# Reading a minibinder interface on a pentapeptide repeat protein

A tryptophan, next in sequence to an arginine, marks a site of strands and loops on our target, a pentapeptide repeat-containing protein. Facing it is a helical minibinder of 64 residues.

Target: MNARKAKIAPPRLTPVRPAGLEEGGAPDFRRGGRYDGVRFHRADADGLELTGITFADCEFDGASFNGTQLRGAGFRDCILAEVYAPVLTAARAELRDVEIRNARWGSAELQDSSWQSVRIDGGKLDFLNLRGARLLDVQISDCIINELDLGSCAATRVALKNCTIGSLDVSGARLQDFDLRGTEFRSISGLGSLAGAVVDEDQLALLAPLLAAQLGITVA

Starting binder: GGLNKEKMTKAEREEQVKKLKYFKKSIEEDLEALKGDNSEEAIKEKKLLNRYLEKVEKLIAYYS

Predicted starting complex, target first:
Amino acid sequence: MNARKAKIAPPRLTPVRPAGLEEGGAPDFRRGGRYDGVRFHRADADGLELTGITFADCEFDGASFNGTQLRGAGFRDCILAEVYAPVLTAARAELRDVEIRNARWGSAELQDSSWQSVRIDGGKLDFLNLRGARLLDVQISDCIINELDLGSCAATRVALKNCTIGSLDVSGARLQDFDLRGTEFRSISGLGSLAGAVVDEDQLALLAPLLAAQLGITVA
Amino acid sequence: GGLNKEKMTKAEREEQVKKLKYFKKSIEEDLEALKGDNSEEAIKEKKLLNRYLEKVEKLIAYYS
């Protein structure tokens, strides 16, 4: 059977092109500080208390946020390239017009965060916790993710392209134009919340016994 | 920085250590995959991964 081409609204992504950047570094960082038009090459922010810090029109190249407190941090018109974060503590962070490239993240706590026009391209994100997040126009491509928690999130025009995901949790999520096609996942929970998701035929075959069980259908 | 272990329960610290050990193992697997690769790019990547390995080991000790 030929799959009909579904009408899917793809993520609407604003290109991020910071220009005329001044050079800066982690010694400049302050809790609640605001930084505009700065390039941070290999900034070492490990262990810093940076609650409410905001960055606009900034580029991070090889920065380390190991154990950095980033609750409520804001990033707008930023490039985060090759950021290292074994423990990323960023609940309620706000990301708008952000490109994340080749991330190396361990335990990433981004509960209740707000994402608008965000691209993650390449990397390994071991435990990505987006529970309760609002995701609008997000593309995650070419990533390896051991656990992706989207529980209770609101996701509109979100695409997971060419990713490998261990476990995917969408329990209680509200999804619209949530495109899973071309991504491999080993397990999924929250099957009752899949309205608004788009899958390919290989994914449907994987999901079929789980959907049958959800509906109380016995397969023998 | 980040989470102060004195404000964490024992169960919370144990869960964090489990995730950090997973992260450490991921680094070790990447290093193993680069074994025998002597290109300039691989040498640079191995140095970076070893620096990350040292850092994550310190975090594991901190939360343990």

Every structure and outcome here comes from computational prediction, not from an experiment. Each design is made from, and compared with, the best so far, called the baseline. Mutations always belong to the binder.

## G2E+Y22F

Q: What follows from G2E in the opening loop and Y22F in helix 1?

A: Predicted binding is about unchanged, and the baseline stays. Position 2 loses its backbone hydrogen bond to target G67. F22 still rests against target D126, F127 and N146 but cannot hydrogen-bond to N146, suggesting that the hydroxyl is dispensable.

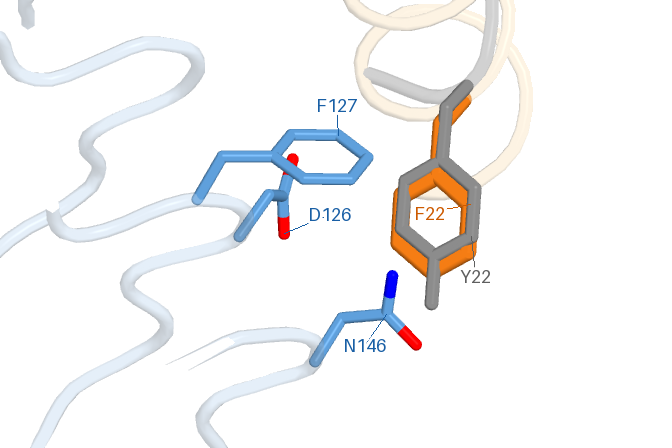
Y22F beside target D126, F127 and N146, with the old side chain gray, the new one orange and target residues blue. These views use one predicted model apiece and draw its polar contacts as dashes; the text goes by what most predictions agree on, which may be fewer bonds.

## G2S+K19I+F23V

Q: How does G2S fare alongside K19I and F23V in helix 1?

A: The combination is predicted to impair binding. In the baseline, binder K19 lies against target S107 and F127, while binder F23 nestles among target Y84, P86, R104, W105 and G106. Valine may be too small to replace that ring, but this design cannot be placed reliably, and no mutation is isolated.

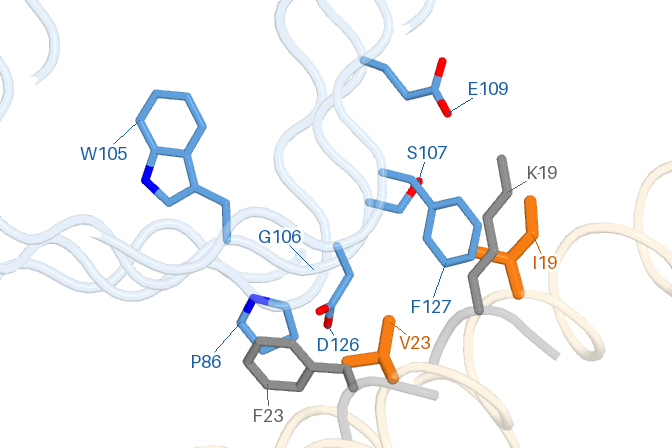
F23V and K19I, with target P86, W105, G106, S107 and F127.

## Y22F+D30V+Y52F

Q: Suppose Y22F and Y52F remove two hydroxyls, and D30V a charge?

A: Expected affinity falls sharply, and the pose becomes uncertain. Binder D30 had formed salt bridges with target R104 and K124, and binder Y52, on helix 2, had met target Y84. Since both rings survive, the missing carboxylate is a plausible but unproven cause.

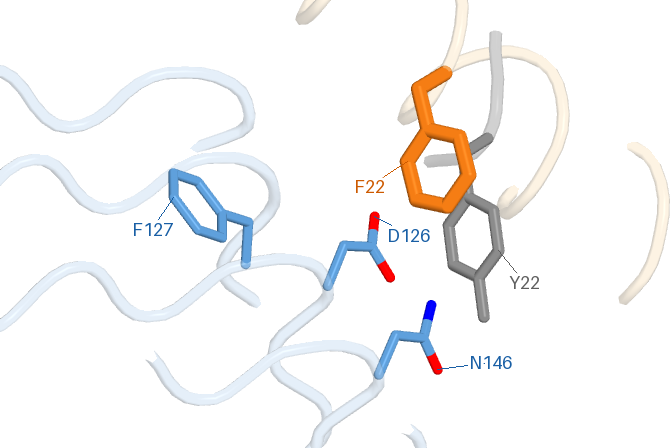
Y22F with target D126, F127 and N146.

## R51S

Q: What does R51S do on helix 2?

A: It is expected to enhance affinity, and it enters the baseline. The arginine sat near target R42, positive beside positive. Serine makes no lasting contact, so the gain may reflect relief from repulsion. In the opening loop, binder G2 gains a backbone hydrogen bond to target G47, and binder L3 settles against target G67.

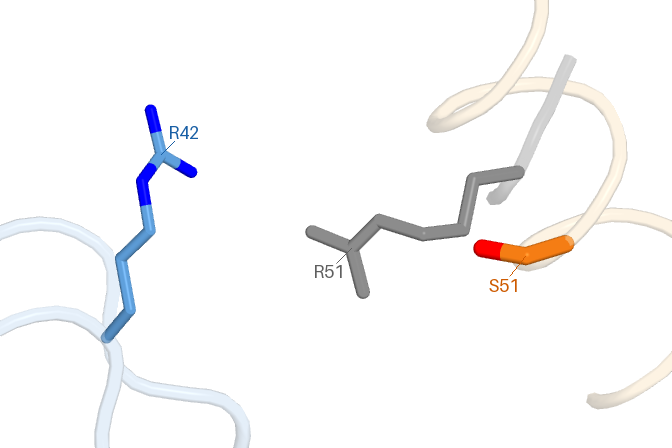
R51S and target R42.

## Y22K

Q: How does Y22K, a flexible cation in place of a ring, compare?

A: The modelled interaction gets weaker. Lysine forms a salt bridge with target E147 but gives up the packing against D126, F127 and N146. Binder K19 also leaves target F127, and binder L20 leaves target P86. These losses apparently outweigh both the bridge and a new hydrogen bond from binder S26 to target D126.

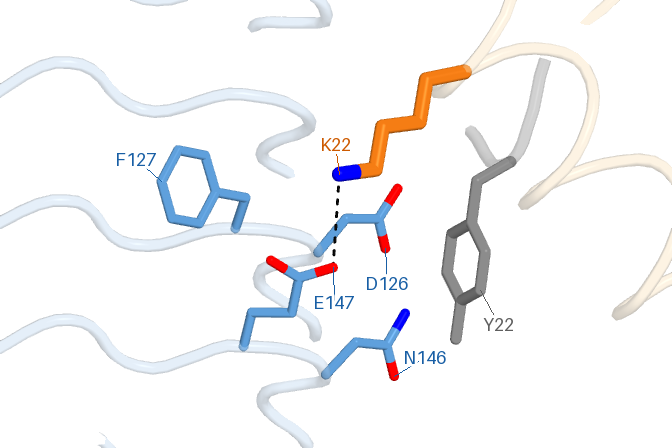
Y22K among target D126, F127, N146 and E147.

## Y22R+S51R

Q: What about an arginine on each helix, Y22R and S51R?

A: The pair is computed to be unfavorable. R22 only grazes target D126, and binder K19 and L20 again lose their hold on target F127 and P86. The restored R51 has no stable partner, so its share is unclear.

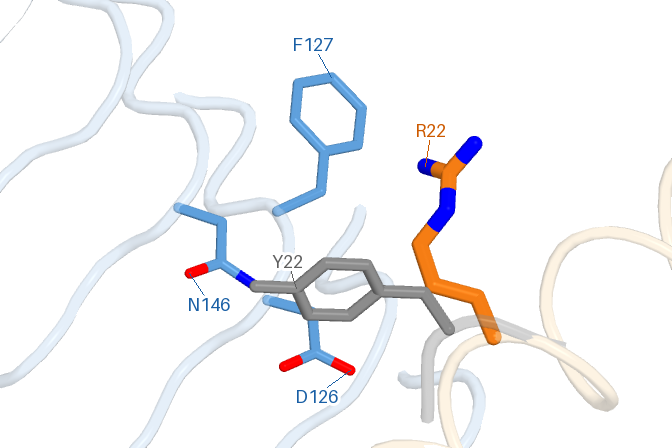
Y22R near target D126, F127 and N146.

## G1H+D30Y+Y52V

Q: Where do G1H, D30Y and Y52V take us?

A: The modelled interface deteriorates badly, leaving no trustworthy pose. Binder G1 had only brushed the target. Tyrosine cannot reproduce the salt bridges from position 30 to target R104 and K124, and valine lacks the ring that met target Y84. Either loss could matter.

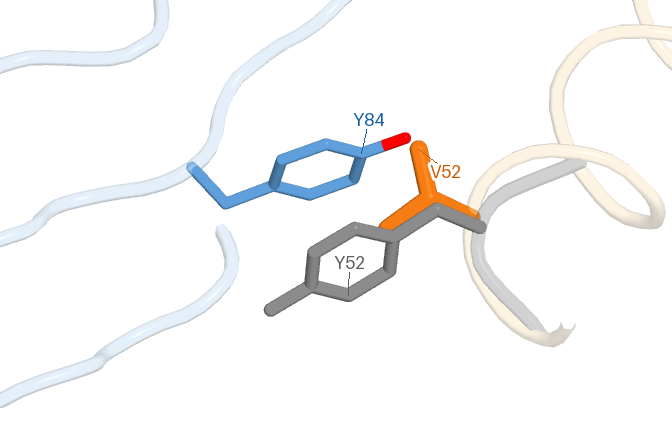
Y52V by target Y84, with the variant laid onto the earlier design's pose.

## Y22R+Y52F

Q: And if Y22R is paired with Y52F?

A: This is expected to reduce affinity. F52 packs against target Y84 and R104, with a backbone hydrogen bond to Y84, whereas R22 hardly reaches target F127. Binder S26 gains hydrogen bonds to target K124 and D126, but the packing losses at binder K19 and L20 recur, casting suspicion on position 22.

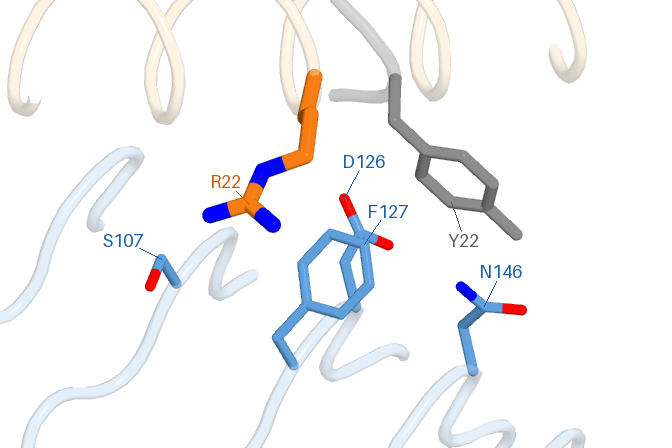
Y22R with target S107, D126, F127 and N146.

## K55R

Q: K55R keeps the charge on helix 2; what is its effect?

A: It is predicted to impair binding. Arginine retains lysine's salt bridge to target D46 and adds packing there, so the contacts do not explain the result.

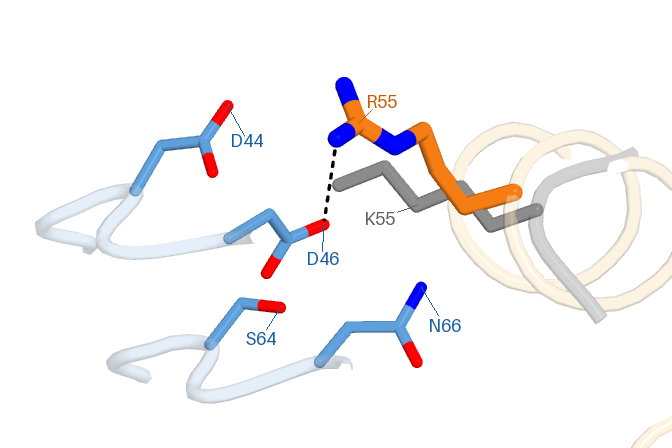
K55R amid target D44, D46, S64 and N66.

## K19M+Y22K+Y52F

Q: What comes of combining K19M, Y22K and Y52F?

A: The modelled interaction gets much weaker, with no dependable placement. The original residues at 19 and 22 both leaned on target F127, and binder Y52 on target Y84. Y22K is already unfavorable alone, but the further drop cannot be pinned on either companion.

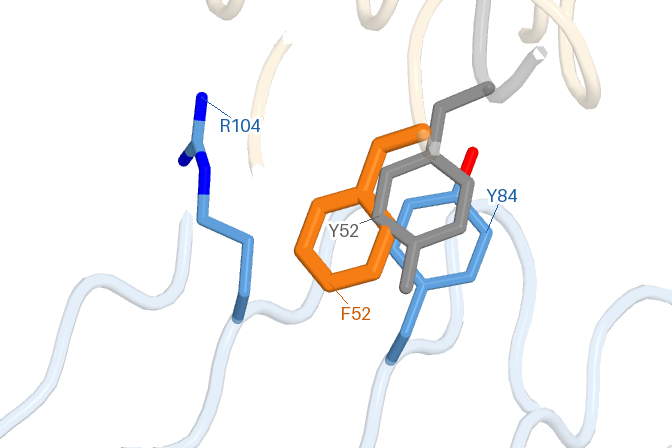
Y52F beside target Y84 and R104.

## E12Q+Q16F+S26D

Q: How do E12Q, Q16F and S26D, all along helix 1, play out?

A: They are computed to be strongly unfavorable, and the pose is unresolved. Binder E12 had no regular partner, Q16 skimmed target V87 and S107, and binder S26 hydrogen-bonded to target R104. An aspartate might attract that arginine yet be repelled by nearby target D126, though this is conjecture.

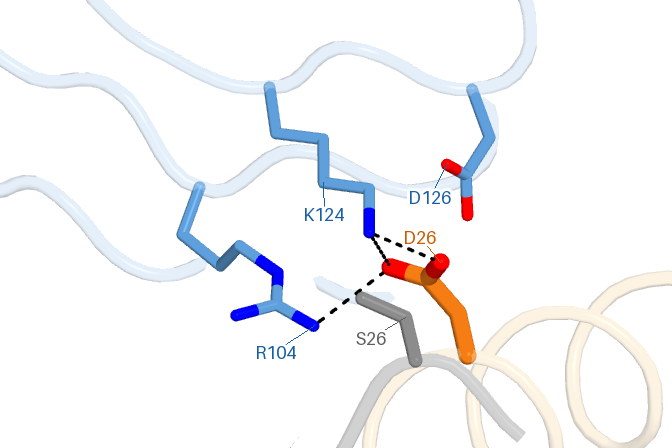
S26D with target R104, K124 and D126.

## K19F+K55S

Q: What if two lysines are replaced, through K19F and K55S?

A: The modelled interface deteriorates. F19 adds target V87 and G106 to this position's contacts, but binder L20 loses target P86 and V87. S55 trades the salt bridge to target D46 for packing and a hydrogen bond with Y84. The new contacts seemingly fail to repay those surrendered.

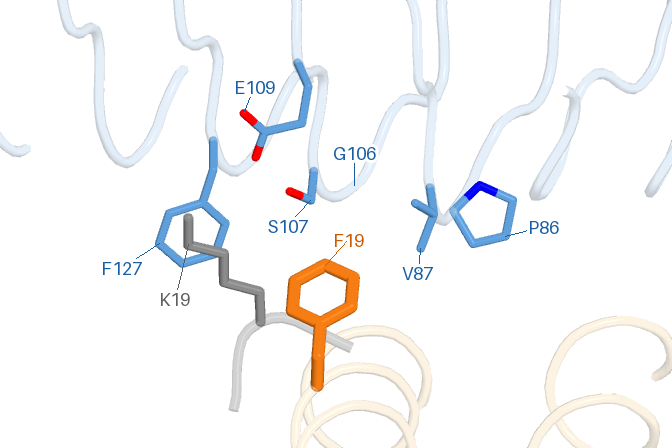
K19F with target P86, V87, G106, S107 and F127.

## Y22R

Q: What does Y22R do by itself?

A: It is expected to reduce affinity. Arginine makes only glancing contact with target D126, F127 and E147, and binder K19 and L20 shed packing as before. Hydrogen bonds gained at binder L3 and S26 do not appear to replace the flat ring's contribution.

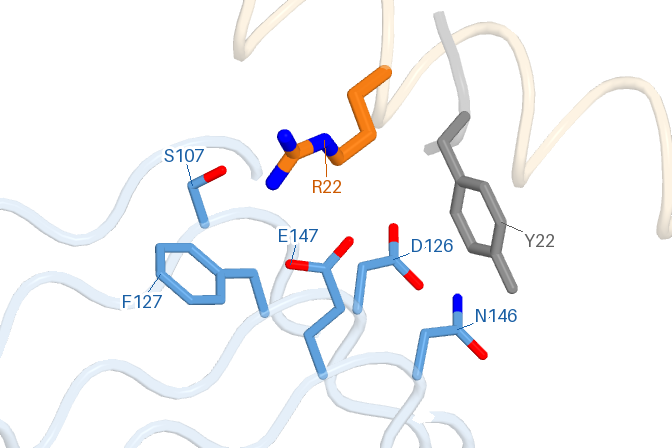
Y22R among target S107, D126, F127, N146 and E147.

## L20V+Y22R+I27E

Q: How does Y22R behave between L20V and I27E?

A: Predicted binding stays about level, so the baseline is kept. Here R22 lies against target D126 and forms salt bridges with D126 and E147. Binder E27 hydrogen-bonds to target Y84, and binder K55 gains a bridge to target D44. These gains may offset the losses: V20 scarcely reaches target V87, and binder K19 and S26 release target F127 and R104, respectively.

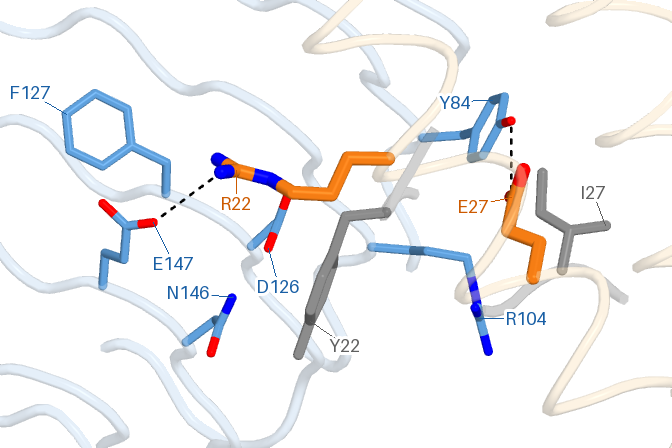
Y22R and I27E with target Y84, R104, D126, F127 and E147.

## I27V+L48K

Q: What happens with I27V on helix 1 and L48K on helix 2?

A: The pair is predicted to improve binding, and both join the baseline. Where leucine had no persistent contact, K48 forms a salt bridge with target E82. Valine, like isoleucine, merely brushes target R104. Binder K55 gains a hydrogen bond to target S64, while binder G2 loses one to target G47. The bridge is the likeliest contributor, though it is not tested alone.

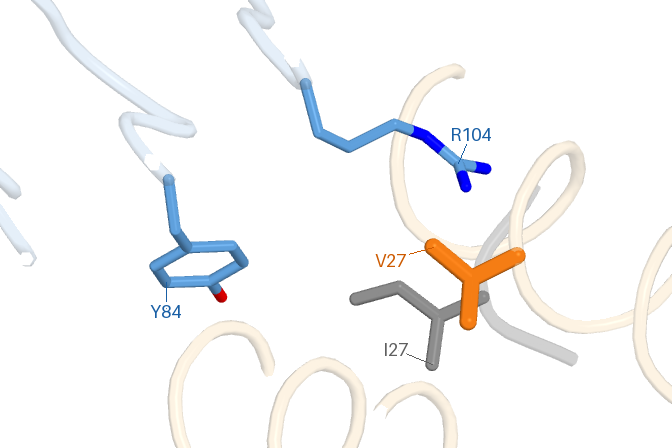
I27V near target Y84 and R104.

## Q16Y+V27I+L59K

Q: What results from Q16Y and L59K, with V27I restoring isoleucine?

A: The modelled interaction gets stronger, making this the baseline. Y16 turns a marginal contact into packing against target G67 and V87 plus a hydrogen bond to N66. I27 now rests on target R104. Position 59, on helix 2, exchanges packing against target N66 and P86 for a salt bridge to D46. Binder K19 shifts from target F127 to V87, binder S26 adds hydrogen bonds to target K124 and D126, and binder L20 loses its packing. The credit belongs to the combination.

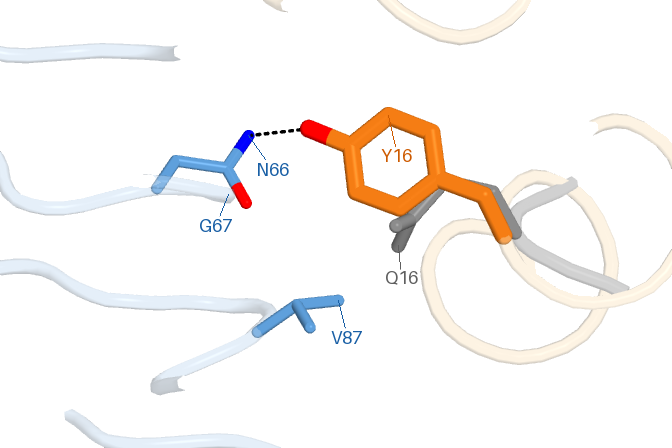
Q16Y with target N66, G67 and V87, the old binder laid onto the new pose.

## Q16Y+L48K+R51S+L59K

The best design carries these four mutations. It is predicted to bind far better than the start, with a confidently modelled interface.

Final binder: GGLNKEKMTKAEREEYVKKLKYFKKSIEEDLEALKGDNSEEAIKEKKKLNSYLEKVEKKIAYYS

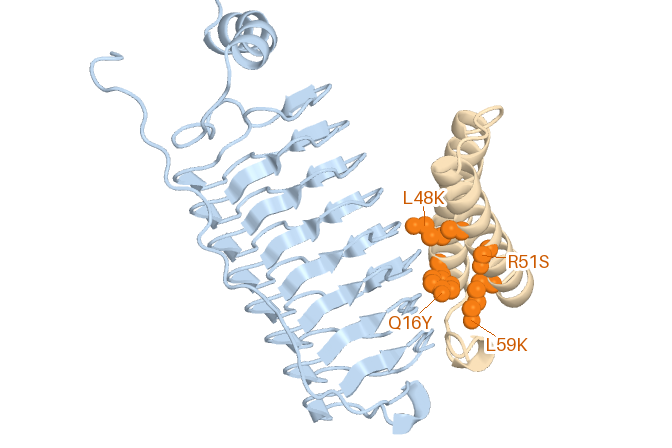
The final complex, with the target pale blue, the binder pale orange and side chains that differ from the start as orange spheres.

What does this target want? The predictions favor an aromatic core: binder F23 against target W105 and its neighbors, Y22 against target D126 and F127, Y52 against target Y84, and Y16 against target G67 and V87. Around it they favor complementary polar groups, with binder S26 and D30 facing target R104 and K124, and lysines at 48 and 59 meeting target E82 and D46.

They also favor small, neutral serine over arginine at binder position 51, and lysine over arginine at 55. They argue against a cation at 22 without compensating contacts and, on the less certain evidence of combined mutations, against shrinking the rings at 23 and 52, making 26 acidic, or removing the charge at 30.